# Stepwise changes to an antibody Fv designed against ribosomal protein eL38

The target is the eukaryotic large ribosomal subunit protein eL38.

Target sequence: MPREIKEIKEFLLTARRRDARSVKIKKNPFNTKFKLRCSKFLYTLVIQDNDRAEKIRQSLPPGLQVKDL

Starting Fv, numbered sequentially along each chain: VH: QVQLVQSGAEVKKPGSSVKVSCKASGYDFDFDMINWVRQAPGQGLEWMGWIVIIIDTIYYNPKFKGRVTITADKSTSTAYMELSSLRSEDTAVYYCARRSSNGAVAYWGQGTTVTVSS VL: DIVMTQSPDSLAVSLGERATINCRSSQSLVGKYEPANLEWYQQKPGQPPKLLIYKVSNRASGVPDRFSGSGSGTDFTLTISSLQAEDVAVYYCFHLGRELFTFGGGTKVEIK

All structures and binding outcomes here are computed predictions rather than measurements.

## Round 1

Changing light alanine 36 to asparagine and light asparagine 37 to valine leaves predicted affinity about the same. Light Val37 rests against target Gly63 but cannot reproduce the asparagine's hydrogen bond to the backbone of target Pro62. Light position 36 makes no lasting contact in either form. The starting design remains the running best.

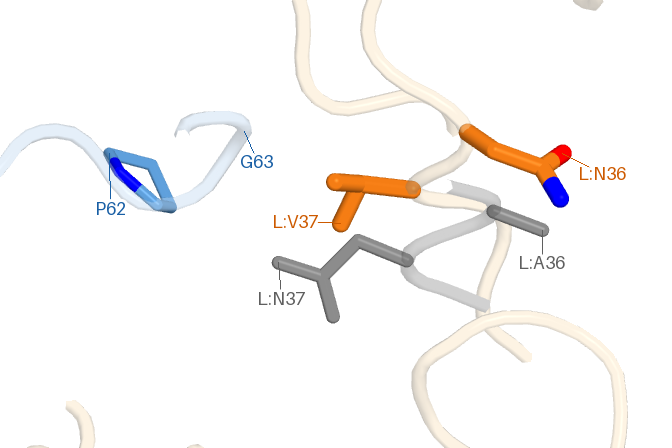
Light alanine 36 to asparagine and asparagine 37 to valine, with old side chains in gray, new ones in orange, and target Pro62 and Gly63 in blue. Dashes in these pictures mark polar contacts in a single prediction; the discussion ignores those that don't recur across predictions.

## Round 2

With heavy alanine 106 to serine and light proline 35 to asparagine, predicted affinity increases. Heavy Ser106 does not engage the target, and light Asn35 only grazes target Gly63 and Gln65, whereas the proline packed against Gln65. However, light Lys32 gains a backbone hydrogen bond to target Gln65 and heavy Ile54 reaches target Leu12, although hydrogen bonds to target Ser59 and Pro62 are lost. Removing the proline may let its loop settle differently, but neither change is tested alone. Both enter the running best.

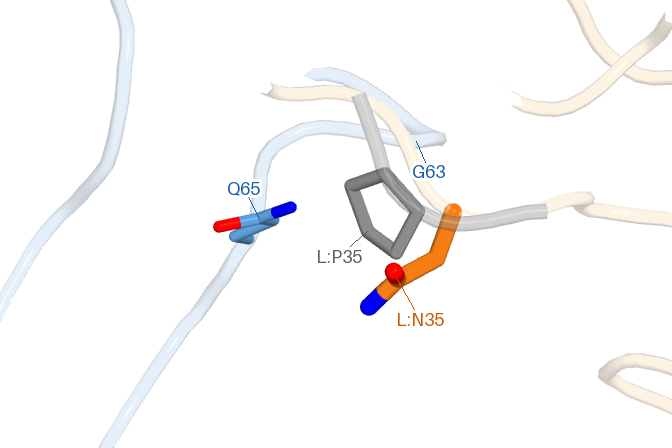
Light proline 35 to asparagine, beside target Gly63 and Gln65.

## Round 3

Heavy aspartate 28 to valine, paired with heavy serine 101 to isoleucine, is strongly disfavored by the calculation. Heavy Val28 still touches target Lys55 but forfeits the salt bridge. Heavy Ile101 lies against target Glu54 and Gln58 without the serine's hydrogen bonds to the Gln58 backbone. Nonpolar contact seems a poor substitute for one or both sets of polar interactions.

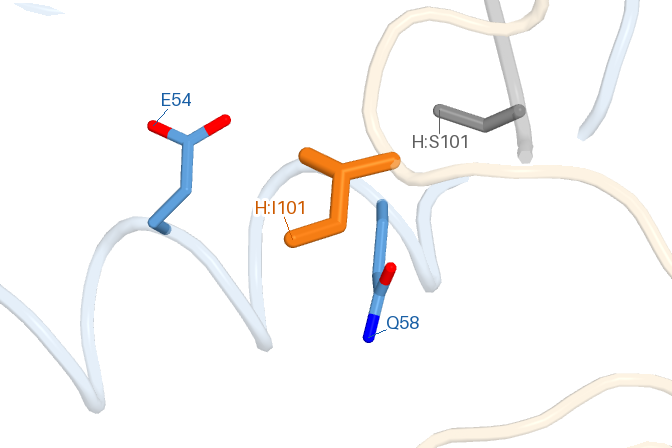
Heavy serine 101 to isoleucine near target Glu54 and Gln58, with the old binder overlaid on the new pose.

## Round 4

When heavy aspartate 28 to valine accompanies heavy isoleucine 55 to threonine, computed binding goes down sharply. The salt bridge to target Lys55 again disappears. The smaller heavy Thr55 keeps contact with target Leu12 and Leu13 but no longer reaches Lys9 or Arg16, so both changes may contribute.

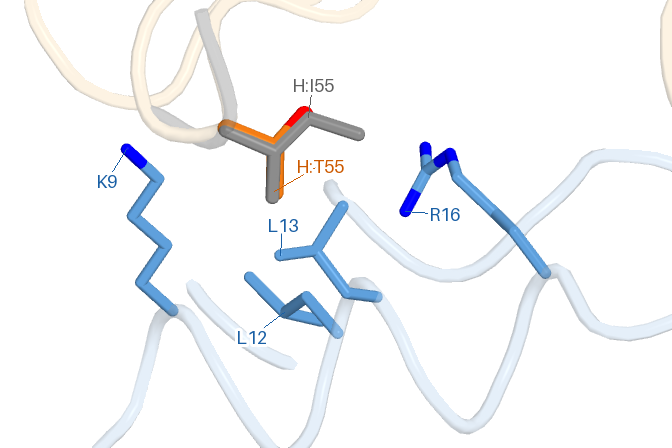
Heavy isoleucine 55 to threonine, with target Lys9, Leu12, Leu13 and Arg16.

## Round 5

Combining heavy phenylalanine 31 to aspartate with light leucine 96 to valine is predicted to be very harmful. The heavy Phe31 ring covers target Ile8, Lys55 and Ile56, whereas the aspartate reaches only Lys55. Light Val96 preserves contact with target Pro62, which makes the lost hydrophobic packing of the ring the likelier cause.

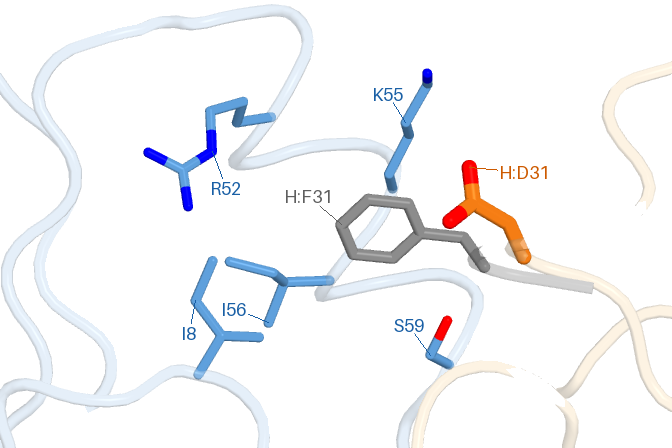
Heavy phenylalanine 31 to aspartate, facing target Ile8, Lys55 and Ile56.

## Round 6

After heavy aspartate 32 to leucine and heavy arginine 99 to leucine, computed binding goes up. Neither position has a stable target contact before or after, although heavy Val52 regains packing against target Arg16. The contacts explain little here, and replacing the charged residues may act indirectly through loop shape. Both changes join the running best.

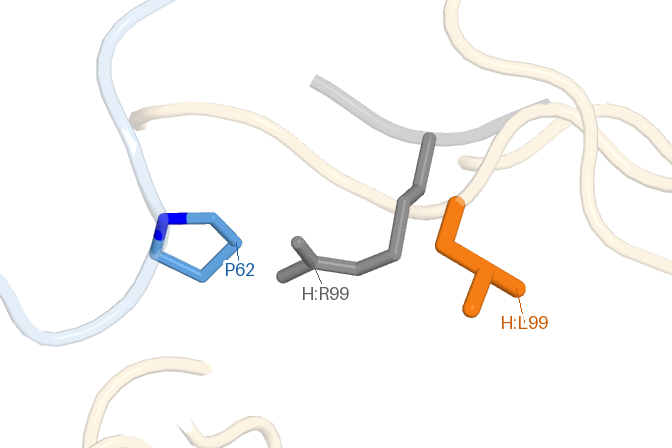
Heavy arginine 99 to leucine, shown with target Pro62.

## Round 7

Reverting heavy leucine 32 to aspartate and light asparagine 35 to proline decreases predicted affinity. Light Pro35 recovers its packing against target Gln65, and heavy position 32 still has no steady partner, so direct contacts do not account for the decline. At least one of the replaced residues appears to help the running best, which keeps both.

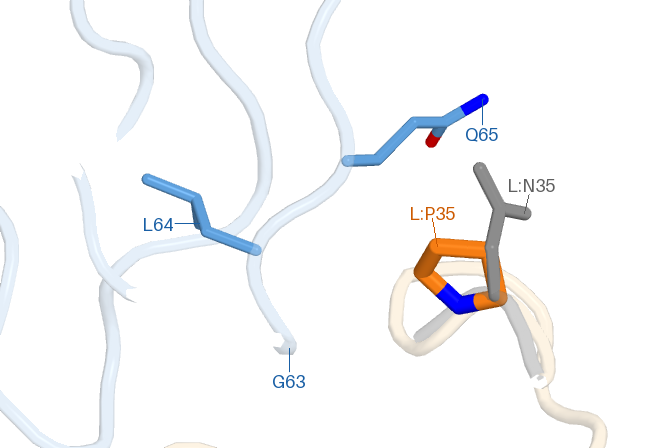
Light asparagine 35 to proline, alongside target Gly63, Leu64 and Gln65.

## Round 8

Heavy methionine 33 to aspartate with light valine 30 to aspartate is predicted to be harmless, but offers no gain and is not retained. Heavy Asp33 gives up the methionine's contact with target Ser59, while light position 30 remains unengaged. That methionine contact appears dispensable here.

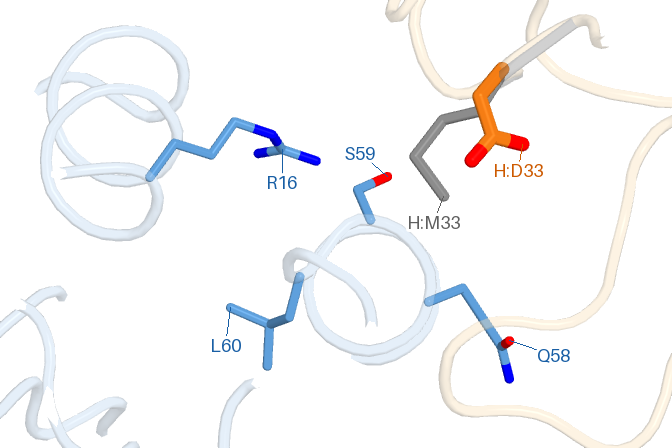
Heavy methionine 33 to aspartate, with target Arg16, Gln58, Ser59 and Leu60.

## Round 9

With heavy tyrosine 27 to serine and light glutamate 99 to leucine, predicted affinity decreases. The short heavy Ser27 lacks the tyrosine's hydrogen bond to target Gln58, and light Leu99 loses a marginal contact with target Arg16. Packing against target Ser59, Pro62 and Leu64 also thins elsewhere, suggesting a wider loosening.

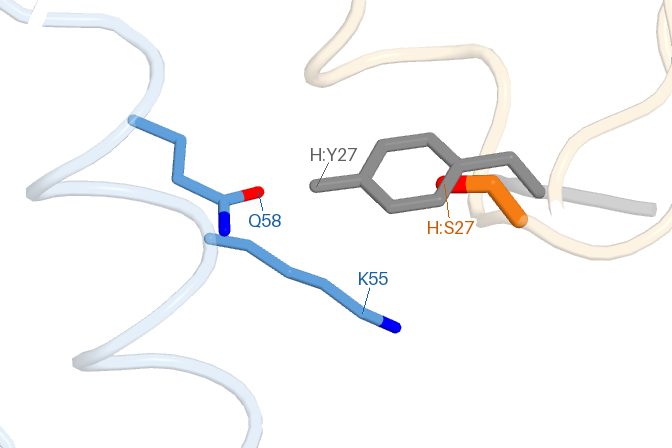
Heavy tyrosine 27 to serine, near target Lys55 and Gln58.

## Round 10

Heavy aspartate 28 to arginine and heavy isoleucine 55 to tyrosine together bring a large decrease in predicted affinity. Heavy Tyr55 keeps the isoleucine's contacts, adds target Leu12 and hydrogen-bonds to target Arg16. Heavy Arg28, however, loses the salt bridge to target Lys55 and puts positive charge near target Arg52. The charge reversal is the more plausible cause, though a cost from the bulkier tyrosine cannot be excluded.

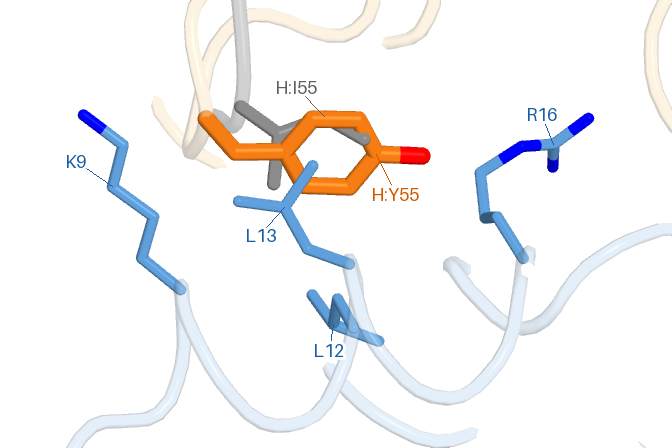
Heavy isoleucine 55 to tyrosine, with target Lys9, Leu12, Leu13 and Arg16.

## Round 11

Changing heavy phenylalanine 31 to tryptophan and light alanine 36 to asparagine leaves computed binding essentially level. Heavy Trp31 retains the phenylalanine's partners and extends to target Arg52 and Ser59, while heavy Asp28 and Ile54 lose some packing. Light Asn36 makes no stable contact. The larger ring seems tolerated without net benefit, and the running best stands.

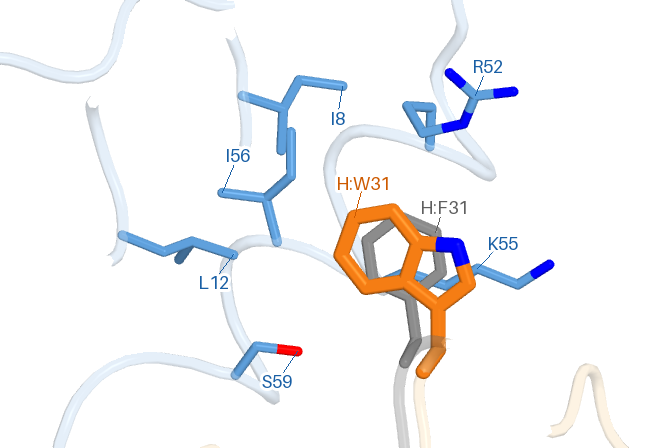
Heavy phenylalanine 31 to tryptophan, among target Ile8, Arg52, Lys55, Ile56 and Ser59.

## Round 12

Heavy threonine 57 to isoleucine plus light glutamate 34 to leucine is neither favored nor disfavored by the calculation. Glancing contacts become firmer, with heavy Ile57 against target Leu13 and light Leu34 against target Gly63, while light Arg98 loses target Leu64. Neither change is carried forward.

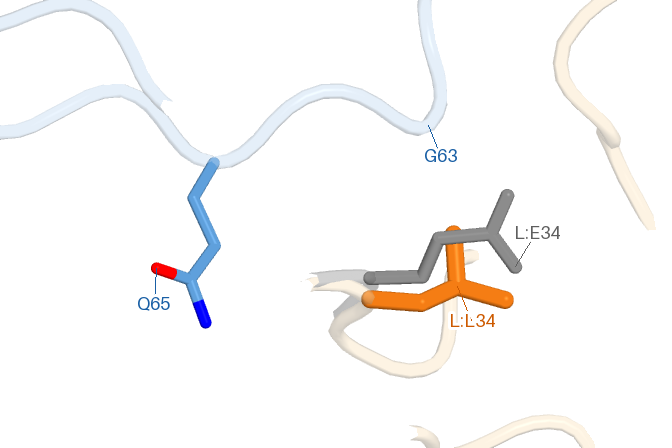
Light glutamate 34 to leucine, beside target Gly63 and Gln65.

## Round 13

With heavy aspartate 28 to threonine and light tyrosine 33 to phenylalanine, predicted affinity holds roughly steady, and the running best is unchanged. Heavy Thr28 replaces the salt bridge to target Lys55 with a hydrogen bond. The similarly sized valine cannot do this, suggesting that a polar partner suffices even without negative charge. Light Phe33 stays against target Arg21 but loses the hydroxyl's hydrogen bond.

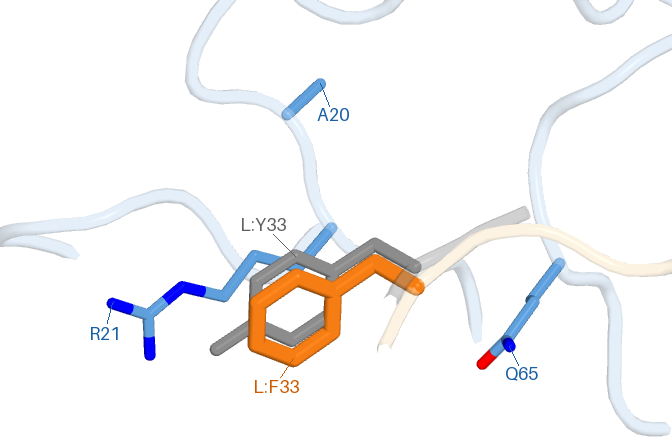
Light tyrosine 33 to phenylalanine, with target Ala20, Arg21 and Gln65.

## Round 14

Heavy valine 52 to threonine and heavy asparagine 102 to phenylalanine are together predicted to be neutral. Heavy Thr52 adds a hydrogen bond to target Arg16, and heavy Phe102 settles against target Arg57 and Val66. The contacts do not explain the absence of a gain, and the pair is set aside.

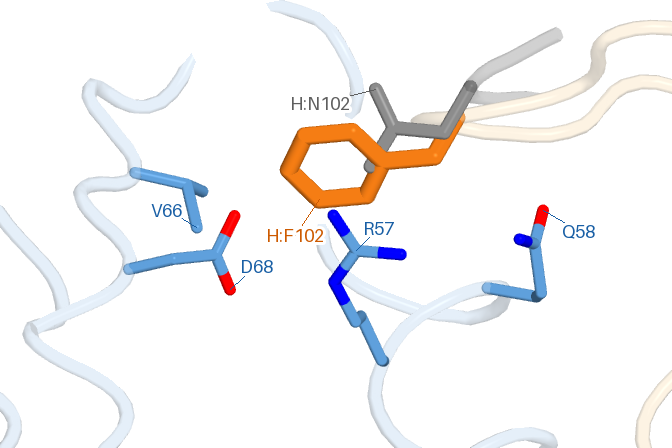
Heavy asparagine 102 to phenylalanine, near target Arg57, Gln58, Val66 and Asp68.

## Round 15

Following light asparagine 35 to aspartate and light asparagine 37 to isoleucine, computed binding hardly moves. Light Asp35 forms a backbone hydrogen bond with target Gly63 and also bonds to Gln65, while light Ile37 leans on target Gly63. The new bonds may merely repay the cost of displacing water. The running best stays as it is.

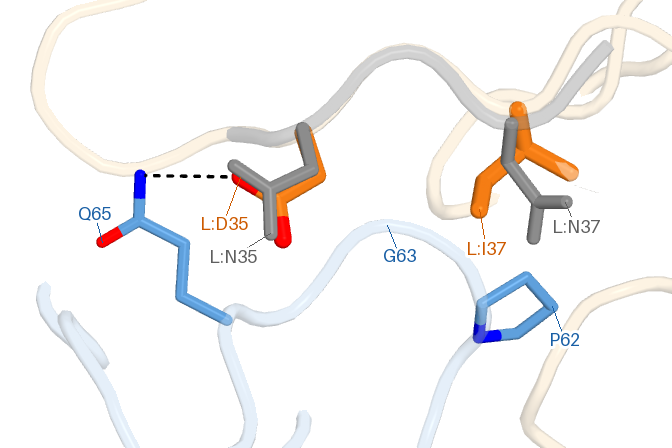
Light asparagine 35 to aspartate and asparagine 37 to isoleucine, with target Pro62, Gly63 and Gln65.

## Round 16

Pairing heavy isoleucine 55 to serine with heavy serine 101 to tyrosine is predicted to be harmful. Heavy Ser55 retains target Leu13 but loses Lys9 and Arg16, and heavy Tyr101 trades a faint contact with target Gln58 for packing against Pro62. As in round 4, a small polar residue at heavy position 55 may cover too little of the target helix.

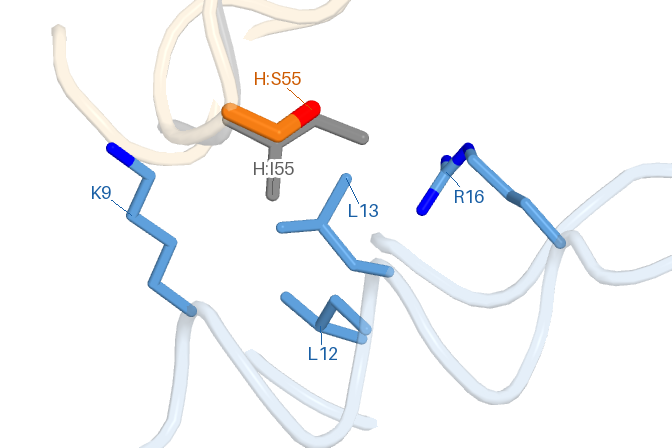
Heavy isoleucine 55 to serine, with target Lys9, Leu12, Leu13 and Arg16.

## Round 17

With heavy phenylalanine 31 to valine and heavy asparagine 102 to tyrosine, computed binding goes down steeply. Heavy Val31 keeps target Lys55 but loses Ile8 and Ile56, while heavy Tyr102 meets target Val66. Since a ring at heavy position 102 is tolerated in round 14, the valine is the likelier cause, being hydrophobic but apparently too short.

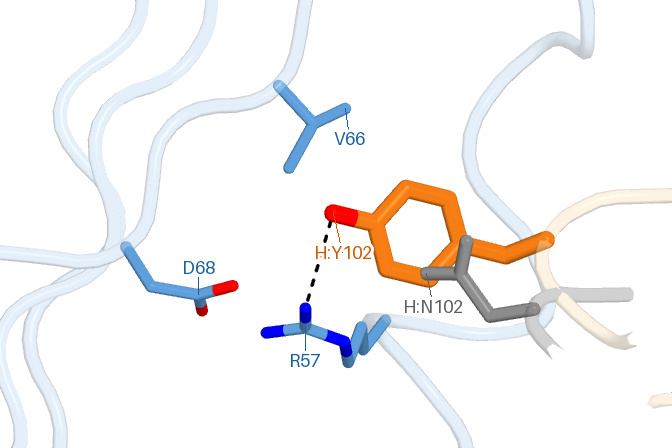
Heavy asparagine 102 to tyrosine, near target Arg57, Val66 and Asp68.

## Round 18

Heavy tyrosine 59 to valine with light tyrosine 33 to tryptophan makes little difference to predicted affinity and is not adopted. Heavy Val59 gives up a fleeting contact with target Arg16, and some heavy-chain packing is lost elsewhere. Light Trp33 lies against target Arg21 without a hydrogen bond, again suggesting that the tyrosine's hydroxyl is optional.

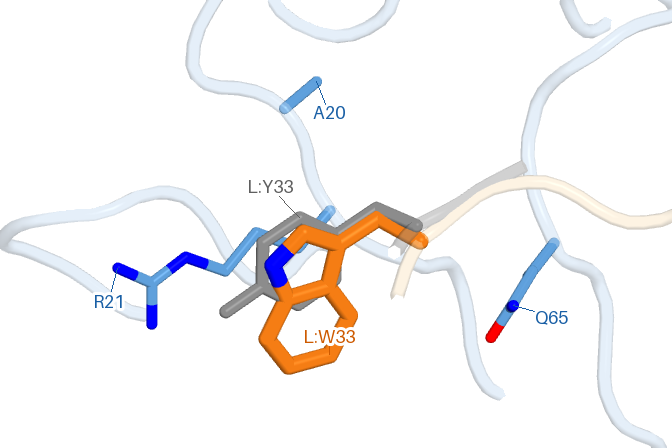
Light tyrosine 33 to tryptophan, with target Ala20, Arg21 and Gln65.

## The final design and what the predictions favor

The overall best is the design from round 6: VH: QVQLVQSGAEVKKPGSSVKVSCKASGYDFDFLMINWVRQAPGQGLEWMGWIVIIIDTIYYNPKFKGRVTITADKSTSTAYMELSSLRSEDTAVYYCARLSSNGAVSYWGQGTTVTVSS VL: DIVMTQSPDSLAVSLGERATINCRSSQSLVGKYENANLEWYQQKPGQPPKLLIYKVSNRASGVPDRFSGSGSGTDFTLTISSLQAEDVAVYYCFHLGRELFTFGGGTKVEIK

It carries heavy aspartate 32 to leucine, heavy arginine 99 to leucine, heavy alanine 106 to serine and light proline 35 to asparagine. Its predicted binding is far better than that of the start, and its interface is modelled with confidence. None of the new side chains makes a firm target contact, so their benefit is probably indirect.

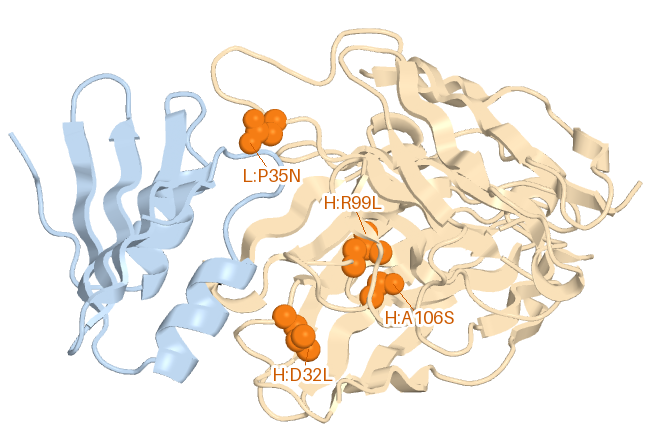
The final complex, with the target in pale blue, the binder in pale orange and side chains that differ from the start as orange spheres.

Because the changes come in pairs, preferences at single positions are inferences. Against the target helices, the predictions favor an aromatic ring at heavy position 31 that spans target Ile8, Lys55 and Ile56, and an acidic or hydrogen-bonding partner for target Lys55 at heavy position 28. They also favor a substantial hydrophobic side chain, such as isoleucine, at heavy position 55 across target Lys9, Leu13 and Arg16, and possibly tyrosine at heavy position 27 to reach target Gln58.

Elsewhere, heavy Trp50, light Leu96 and light Phe101 give target Pro62 a hydrophobic seat. Light Lys32 and Arg98 hydrogen-bond to target Gln65 and Ala20, respectively, and target Arg21 accepts any of the aromatic rings tried at light position 33.

The calculation disfavors designs with valine or arginine at heavy position 28, a short side chain at heavy position 31, or a small polar one at heavy position 55. It favors preserving these contacts, and shows little reward for simply adding more around them.